Interviewer: Which surface does this minibinder cover on its target, a HicB family antitoxin from a toxin-antitoxin system?

The target sequence is: MAEKQYNTKVSLTTTATDNRNRQYKFNIEFYIFAEGDRQIAYCPSLDLSTSGASFNDAVSAFYECFQLYIETCVDNGTLFDDLVAHGWKITQRTLRAPAFSTLLKKPELKHLVNSGIGFEKIVAPAQIAMA

The starting binder is: MSEERREIPENFERVGFVIKPSERFGGRPAISVRLRWNKNGVLYVVDVEEVPAEEIIKVLEEKVEEYGKIDEELGEELKETIEDVKAFIEEYLQ

Structure prediction before any mutation:
């Protein structure tokens, strides 16, 4: 049986214009924290943010946001340029986000570190296929 | 609880981080770290609550040895979590 991907909503298969089918496996890391009565989902390595009324709503909204981001970048042919601009490293089969220590300096996370309210880091497997 | 288990998909990892002054320790910074990892239908939970920031790394290193005996990948995930905790504390103390 082929690789199962039923456990991740952020696994995407896309087609690139270069006529090669390349698969990139990686982890996407995003952060959940409370802001008022909403839950915020924030991915500092891509500057993606969304929200929901609950933890599960915020996670679901993030997966939709992330999928749309990837699809848009692939459609525009800008994915790898955008990732490199955000400090990602691209290898033949993997994408690696900037280190946690680097991302903590971004204002949104730095504020949370000092606020005492805390946050939850979610690490989820993801896959992108480029043709 | 069971609700948390349902919210952690297969092979997802969830790590909670909180650091703040602790009344229990006379205002010294204390950190709480909560790891949830759903691996192959088994939910691993590592909870460390309200430990002085200067002591947390030693506490987590003991967990690495303990949990690495159960599952080598869990031990490796805890090592990565330790590096995140170090960065988290360093940012707080600056």
């Amino acid at each position: 049986m082929a690789e199962k991907q039923y456990n991740t909503k952020v696994s995407l298969t896309t087609t690139a214009t270069d006529n090669r089918n390349r698969q990139y496996k990686f982890n996407i890391e995003f952060y959940i924290f409370a802001e008022g009565d909403r839950q915020i989902a924030y991915c500092p390595s891509l500057d993606l943010s969304t929200s929901g009324a609950s933890f599960n709503d915020a996670v679901s909204a993030f997966y939709e946001c992330f999928q749309l981001y990837i699809e848009t970048c692939v459609d525009n042919g800008t994915l790898f340029d955008d990732l490199v601009a955000h400090g990602w490293k691209i290898t033949q089969r993997t994408l690696r986000a900037p280190a946690f220590s680097t991302l903590l300096k971004k204002p949104e996370l730095k504020h949370l570190v000092n606020s005492g309210i805390g946050f939850e880091k979610i690490v989820a497997p993801a896959q992108i296929a480029m043709a | 609880m069971s609700e948390e288990r349902r919210e952690i998909p297969e092979n997802f990892e969830r790590v909670g981080f909180v650091i703040k002054p602790s009344e229990r320790f006379g205002g010294r910074p204390a950190i709480s770290v909560r790891l949830r990892w759903n691996k192959n239908g088994v939910l691993y939970v590592v909870d460390v609550e309200e430990v002085p920031a200067e002591e947390i790394i030693k506490v987590l290193e003991e967990k690495v040895e303990e949990y690495g005996k159960i599952d080598e990948e869990l031990g490796e995930e805890l090592k990565e979590t330790i590096e995140d905790v170090k960065a988290f504390i360093e940012e707080y103390l600056q």

Designer: It covers a strand near the target's C-terminus and the neighbouring helices. The binder's first strand pairs backbone to backbone with target Phe119, Lys121 and Val123, while its second helix lies against target Phe100, Leu104 and Val113. None of these binders has been made or tested, so structures and outcomes alike are predictions.

Interviewer: How should binder Glu91→Ala rank against the starting design?

Designer: Level in predicted binding, so the start remains the running best. Glutamate forms salt bridges from the second helix to target Lys105 and Lys110 and touches Leu104 and Val113. Alanine keeps only Leu104, and the pose shifts. The bridges apparently bring little net benefit.

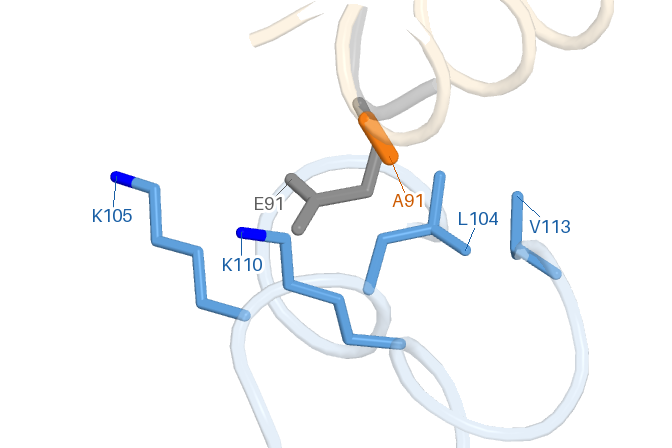
Binder Glu91→Ala, with the old side chain gray, the new one orange, and target Leu104, Lys105, Lys110 and Val113 blue. The close-ups each come from a single predicted structure, whose polar contacts are dashed; the discussion ignores those that don't recur across predictions.

Interviewer: Would Phe12→Glu/Glu91→Val make binding worse or better?

Designer: Better, as modelled, and this becomes the running best. On the first strand, Glu12 gives up the ring's contact with target Pro125 but hydrogen-bonds to Tyr63 and still touches Ile122 and Ala124. Val91 trades salt bridges for compact packing against target Leu104, Lys110 and Val113. Either replacement could supply the gain.

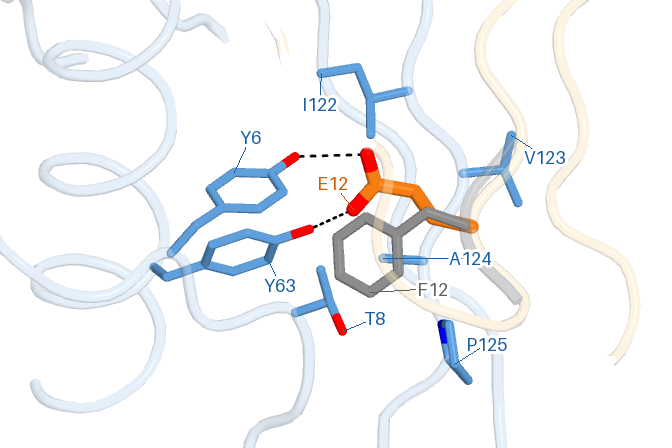
Binder Phe12→Glu among target Tyr63, Ile122, Ala124 and Pro125.

Interviewer: Is it a worse binder after Val91→Trp?

Designer: Yes, it is predicted to bind worse, so valine stays. Tryptophan reaches the same target residues plus Asn114, but the binder moves. The large ring may fit only by disturbing the rest of the interface.

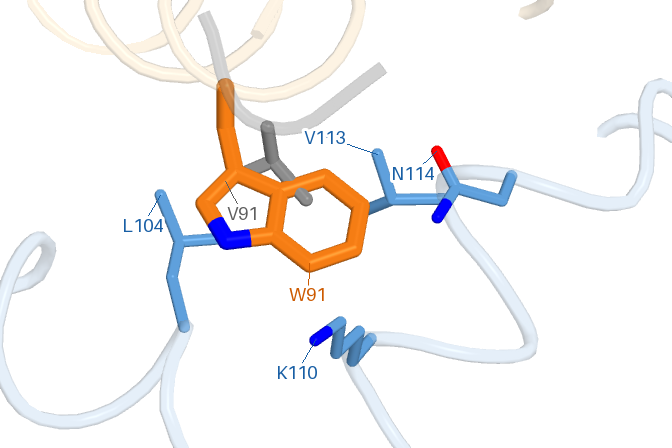
Binder Val91→Trp beside target Leu104, Lys110, Val113 and Asn114.

Interviewer: Where does Phe17→Val rank against the running best?

Designer: Below it in computed binding. Both residues touch target Phe119 and hydrogen-bond to its backbone. Elsewhere, binder Ile19 gains a backbone bond to target Ile117, while binder Arg14 and Val18 lose target Glu120 and Gly118, respectively. These mixed changes offer no clear explanation.

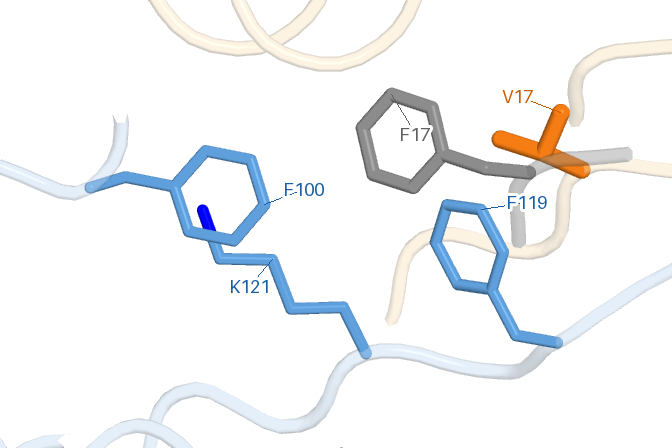
Binder Phe17→Val near target Phe100, Phe119 and Lys121.

Interviewer: Hypothetically, would Arg6→Ser/Lys20→Leu weaken binding or strengthen it?

Designer: Weaken it greatly, by prediction. Binder Arg6, in a loop, only grazes target Asn56, and serine has no lasting contact. On the first strand, lysine and leucine both just brush target Gly116. The pose shifts, but such marginal contacts don't explain so large a loss.

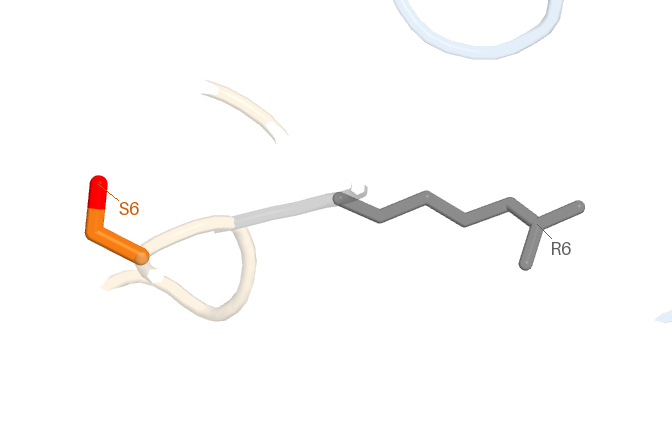
Binder Arg6→Ser, with the old binder laid onto the new pose and no target residue close enough to draw.

Interviewer: Does Arg14→Phe/Val15→Glu leave a worse binder than the running best?

Designer: Yes, far worse in the model. Phe14 touches target Phe55, Glu120 and Ile122, as arginine does. Glu15 keeps the backbone bond to target Lys121 and adds packing and a salt bridge there, while binder Glu12 loses target Ile122. The cause is unclear, but a new salt bridge evidently guarantees nothing.

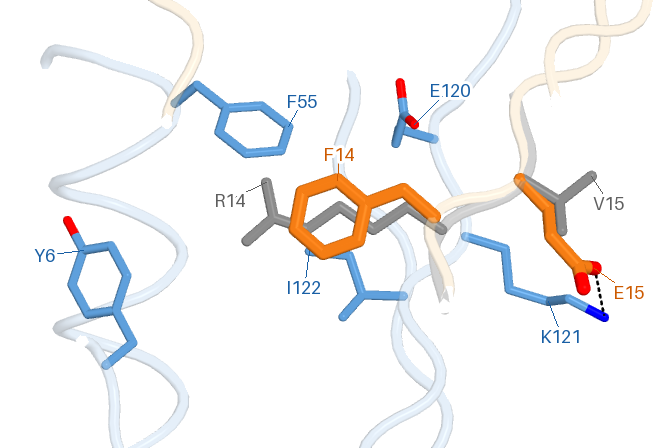
Binder Arg14→Phe/Val15→Glu with target Phe55, Glu120, Lys121 and Ile122.

Interviewer: How should Glu13→His/Lys20→Met be ranked?

Designer: Far below the running best in predicted binding. His13 retains the backbone bond to target Val123 and also rests against that residue. Met20 loses lysine's faint contact with target Gly116, and binder Arg14 comes away from target Phe55. That lost packing may matter, though neither replacement can be blamed alone.

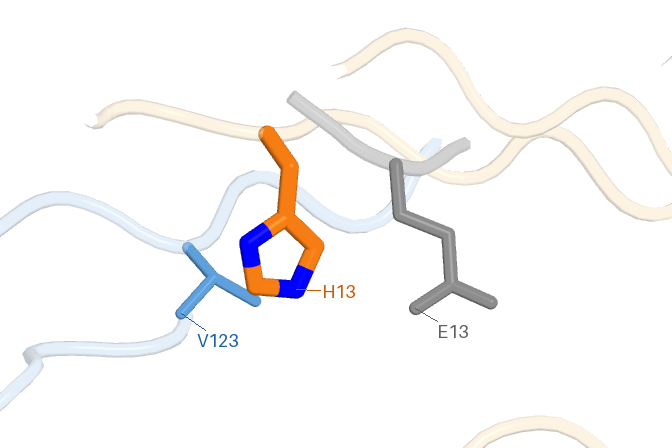
Binder Glu13→His beside target Val123.

Interviewer: Would Glu13→Ile/Ala87→Leu hurt binding or help it?

Designer: It is expected to help, and both are carried forward. Ile13 keeps the backbone bond to target Val123, and its branched shape generally suits strands. On the helix, Ala87 touches only target Phe100, whereas leucine also reaches Ser101 and Leu104. Binder Val91 and Tyr92 gain a backbone hydrogen bond and packing, respectively, with target Asn114. Fuller hydrophobic coverage is a plausible reason, but the credit belongs to the pair.

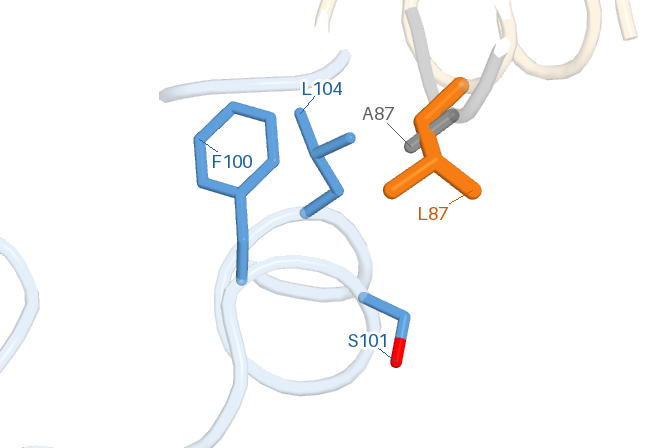
Binder Ala87→Leu against target Phe100, Ser101 and Leu104.

Interviewer: Is binding worse after Arg6→Ser/Glu7→Ile?

Designer: No, it is computed to be about the same, and the running best stands. Neither new loop residue holds a steady target contact, so binder Glu7's hydrogen bond to target Gln5 disappears, as do the helix's contacts with target Asn114. These interactions seem dispensable.

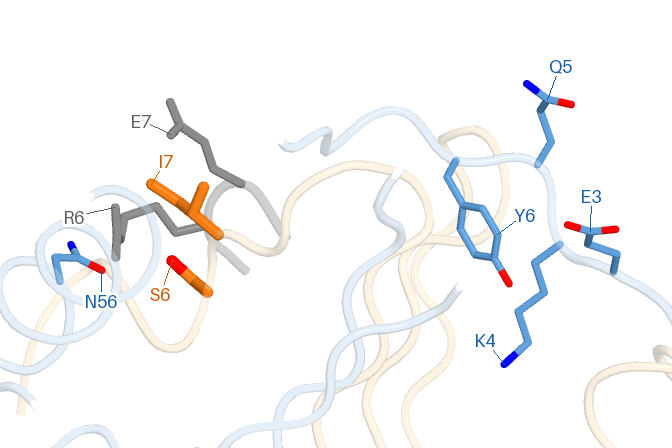
Binder Arg6→Ser/Glu7→Ile near target Glu3, Gln5 and Asn56.

Interviewer: Where would Arg6→Asp alone rank?

Designer: Level with the running best in predicted binding, so it isn't kept. Arginine skims target Glu3 and Asn56, and aspartate skims only Asn56. Tolerance of a charge reversal suggests that this loop position contributes little.

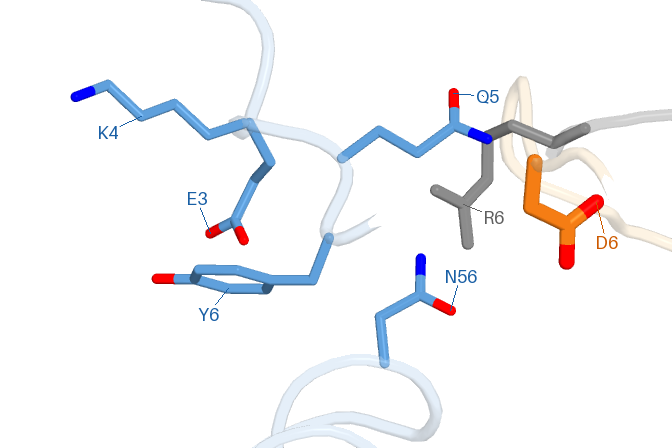
Binder Arg6→Asp near target Glu3, Gln5 and Asn56.

Interviewer: Would the binder's own Glu3→His make it worse or better?

Designer: Neither, according to the prediction. This loop glutamate lies against target Phe55, while histidine finds no stable partner. The contact appears to be peripheral, and the running best is unchanged.

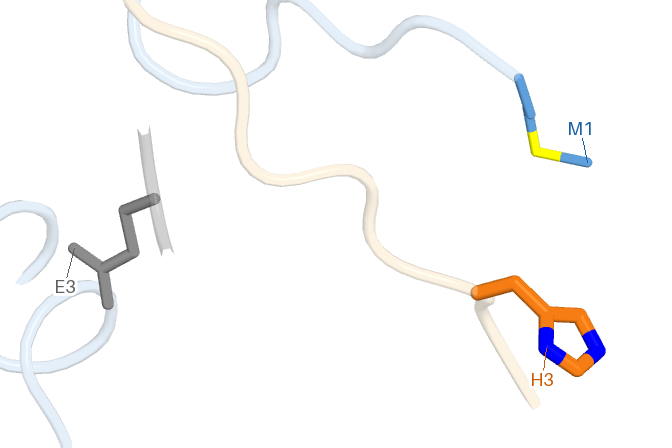
Binder Glu3→His near target Met1, with the old binder laid onto the new pose.

Interviewer: Is the binder worse with Val15→Asp/Ile19→Trp?

Designer: Yes, its predicted binding is far worse. Val15 pairs with the backbone of target Lys121, and Ile19 lightly brushes target Val113 and Gly116. The variant cannot be placed reliably on the target, so its contacts are unknown. Aspartate is a poor strand former and tryptophan is bulky, so either might upset the pairing strand.

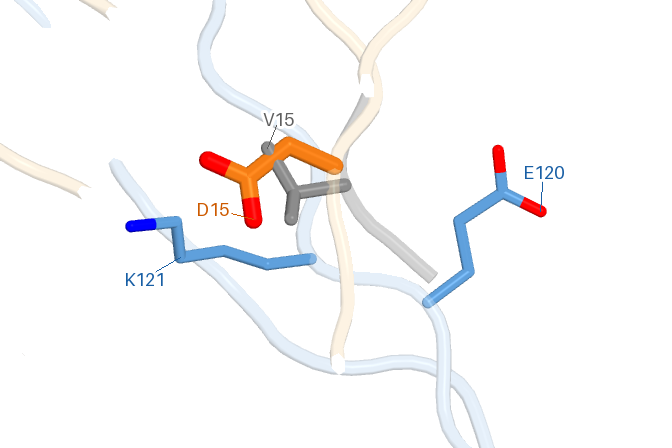
Binder Val15→Asp with target Glu120 and Lys121.

Interviewer: How does Glu12→Gln/Tyr92→Gln compare with the running best?

Designer: It falls below in modelled binding. Gln12 preserves the hydrogen bond to target Tyr63 and touches Ile122 and Ala124. On the helix, Gln92 hardly reaches target Asn114, where tyrosine packs, and binder Val91 loses its bond to that residue. Either the lost charge or the lost ring could be responsible.

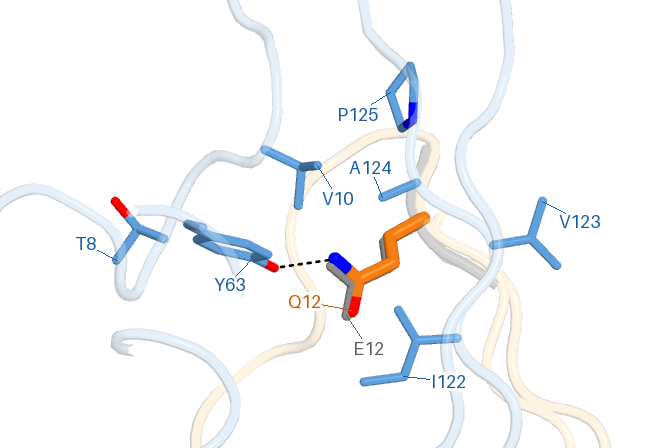
Binder Glu12→Gln among target Tyr63, Ile122 and Ala124.

Interviewer: Hypothetically, is Asp84→Ile/Phe88→Leu worse or better?

Designer: Worse for predicted binding. Ile84 still touches target Phe100 and Lys121 but cannot form aspartate's salt bridge, and that lysine pairs with binder Glu77 instead. Leu88 retains target Val113 and Phe119 while losing Phe100 and Leu104. The helix thus gives up both a charge pair and some packing, and this trial cannot separate their effects.

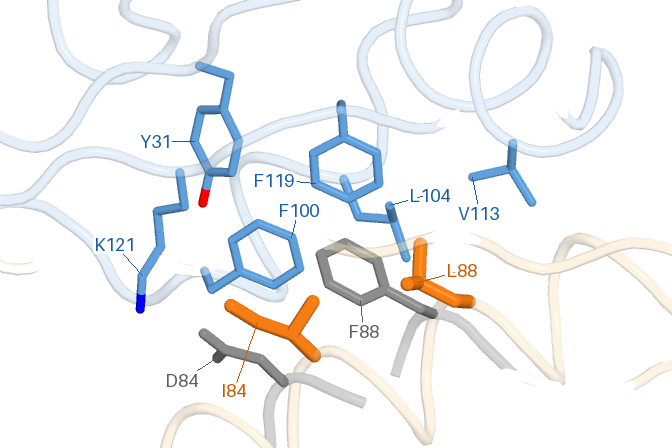
Binder Asp84→Ile/Phe88→Leu with target Phe100, Leu104, Val113, Phe119 and Lys121.

Interviewer: Does Val18→Thr/Phe88→Tyr bind worse than the running best?

Designer: No, about the same in the model, and neither is adopted. Thr18 loosens valine's contact with target Gly118. Tyr88 loses target Leu104 but keeps Phe100, Val113 and Phe119, suggesting that this hydrophobic patch can accommodate a ring with an added hydroxyl.

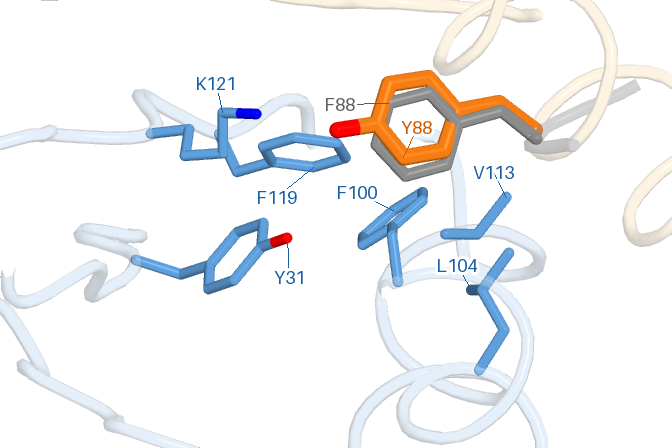
Binder Phe88→Tyr with target Phe100, Leu104, Val113 and Phe119.

Interviewer: How should Val15→Lys be ranked?

Designer: Level in computed binding, so valine remains. The backbone bond to target Lys121 survives despite the like charges. Valine itself seems unnecessary here, provided the strands still pair.

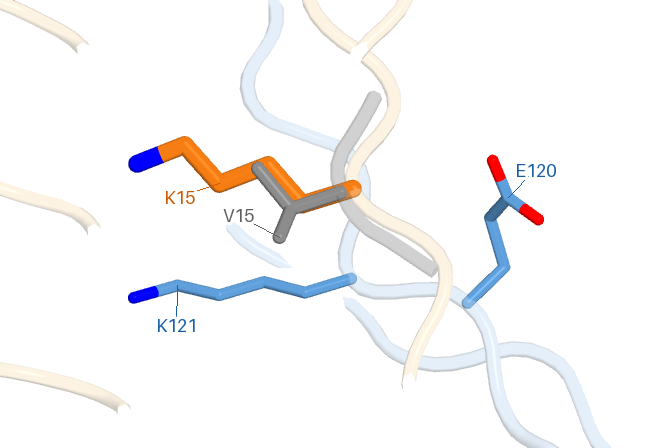
Binder Val15→Lys beside target Glu120 and Lys121.

Interviewer: Would Phe88→Met make binding worse or better?

Designer: Better, by prediction, and it joins the running best. Methionine keeps target Phe100, Val113 and Phe119, although both it and binder Leu87 lose target Leu104. This lone replacement earns the credit, yet the contacts don't show why. Perhaps a flexible side chain fits the patch more comfortably than a rigid ring.

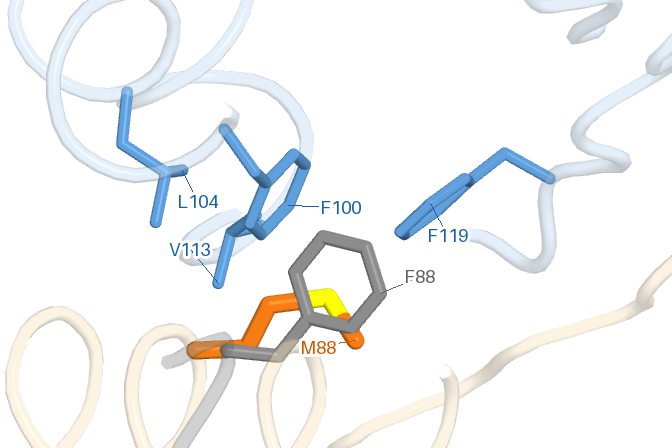
Binder Phe88→Met with target Phe100, Leu104, Val113 and Phe119.

Interviewer: Is it a worse binder after Glu12→Lys/Phe17→Tyr?

Designer: Yes, it is expected to bind worse. Lys12 still hydrogen-bonds to target Tyr63 and touches Ala124, but loses Ile122. Tyr17 keeps both backbone pairing and packing with target Phe119. The reversed charge or the added hydroxyl may be unfavorable, even though binder Arg14 gains a salt bridge to target Glu120.

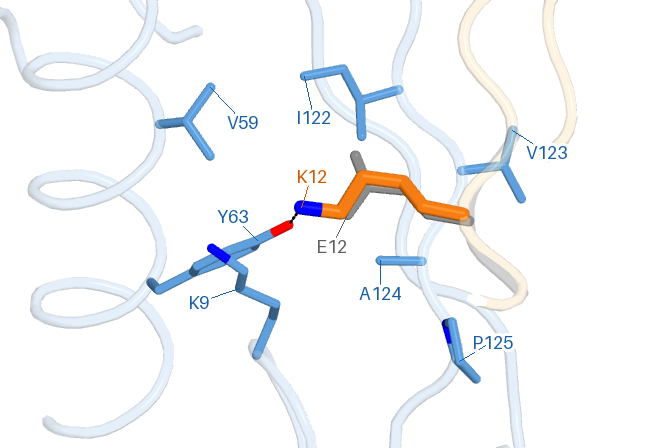
Binder Glu12→Lys among target Lys9, Tyr63, Ile122 and Ala124.

Interviewer: Where does Phe17→Ser/Lys20→Tyr rank?

Designer: Level in predicted binding, leaving the running best in place. Ser17 maintains the backbone bond and contact with target Phe119, while Tyr20 has no steady partner. Binder Pro9, Val15 and Val18 gain contacts with target Thr8, Lys121 and Gly116, respectively, which may offset the missing ring.

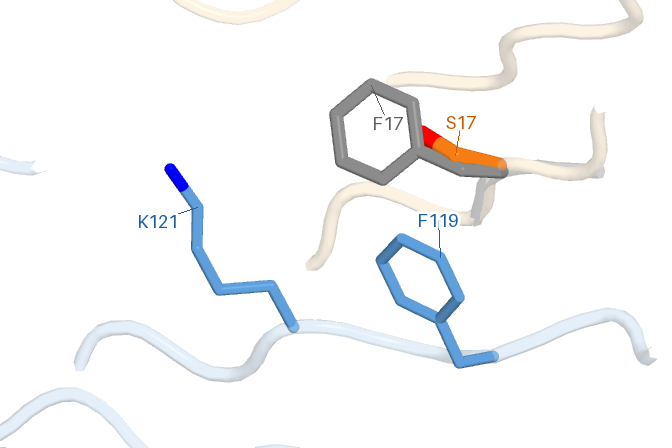
Binder Phe17→Ser beside target Phe119 and Lys121.

Interviewer: Which design ranks highest overall?

Designer: The one carrying Phe12→Glu/Glu13→Ile/Ala87→Leu/Phe88→Met/Glu91→Val. It is predicted to bind far better than the start, with a confidently modelled interface.

Its sequence is: MSEERREIPENEIRVGFVIKPSERFGGRPAISVRLRWNKNGVLYVVDVEEVPAEEIIKVLEEKVEEYGKIDEELGEELKETIEDVKLMIEVYLQ

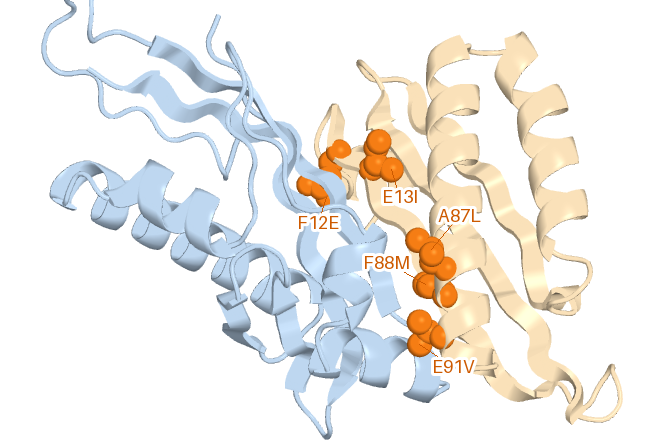
The whole final complex, with the target pale blue, the binder pale orange and side chains that differ from the start as orange spheres.

Interviewer: What does this target want from a binder?

Designer: The predictions favor a strand whose positions 13, 15 and 17 pair with the backbone of target Val123, Lys121 and Phe119. The best design has isoleucine, valine and phenylalanine there, with Glu12 hydrogen-bonding to target Tyr63 and Arg14 lying across target Phe55, Glu120 and Ile122.

On the helix, they favor moderately sized hydrophobic residues: Leu87 against target Phe100, Met88 against target Phe100, Val113 and Phe119, and Val91 against target Leu104 and Val113. Binder Asp84 adds a salt bridge to target Lys121. Among the retained replacements, only methionine's benefit is isolated, and the binder's early loop seems to offer little.

They disfavor tryptophan at binder position 91 and valine at 17. Acidic residues at 15, and leucine or methionine at 20, also call for caution, although their large predicted losses all come alongside a second replacement.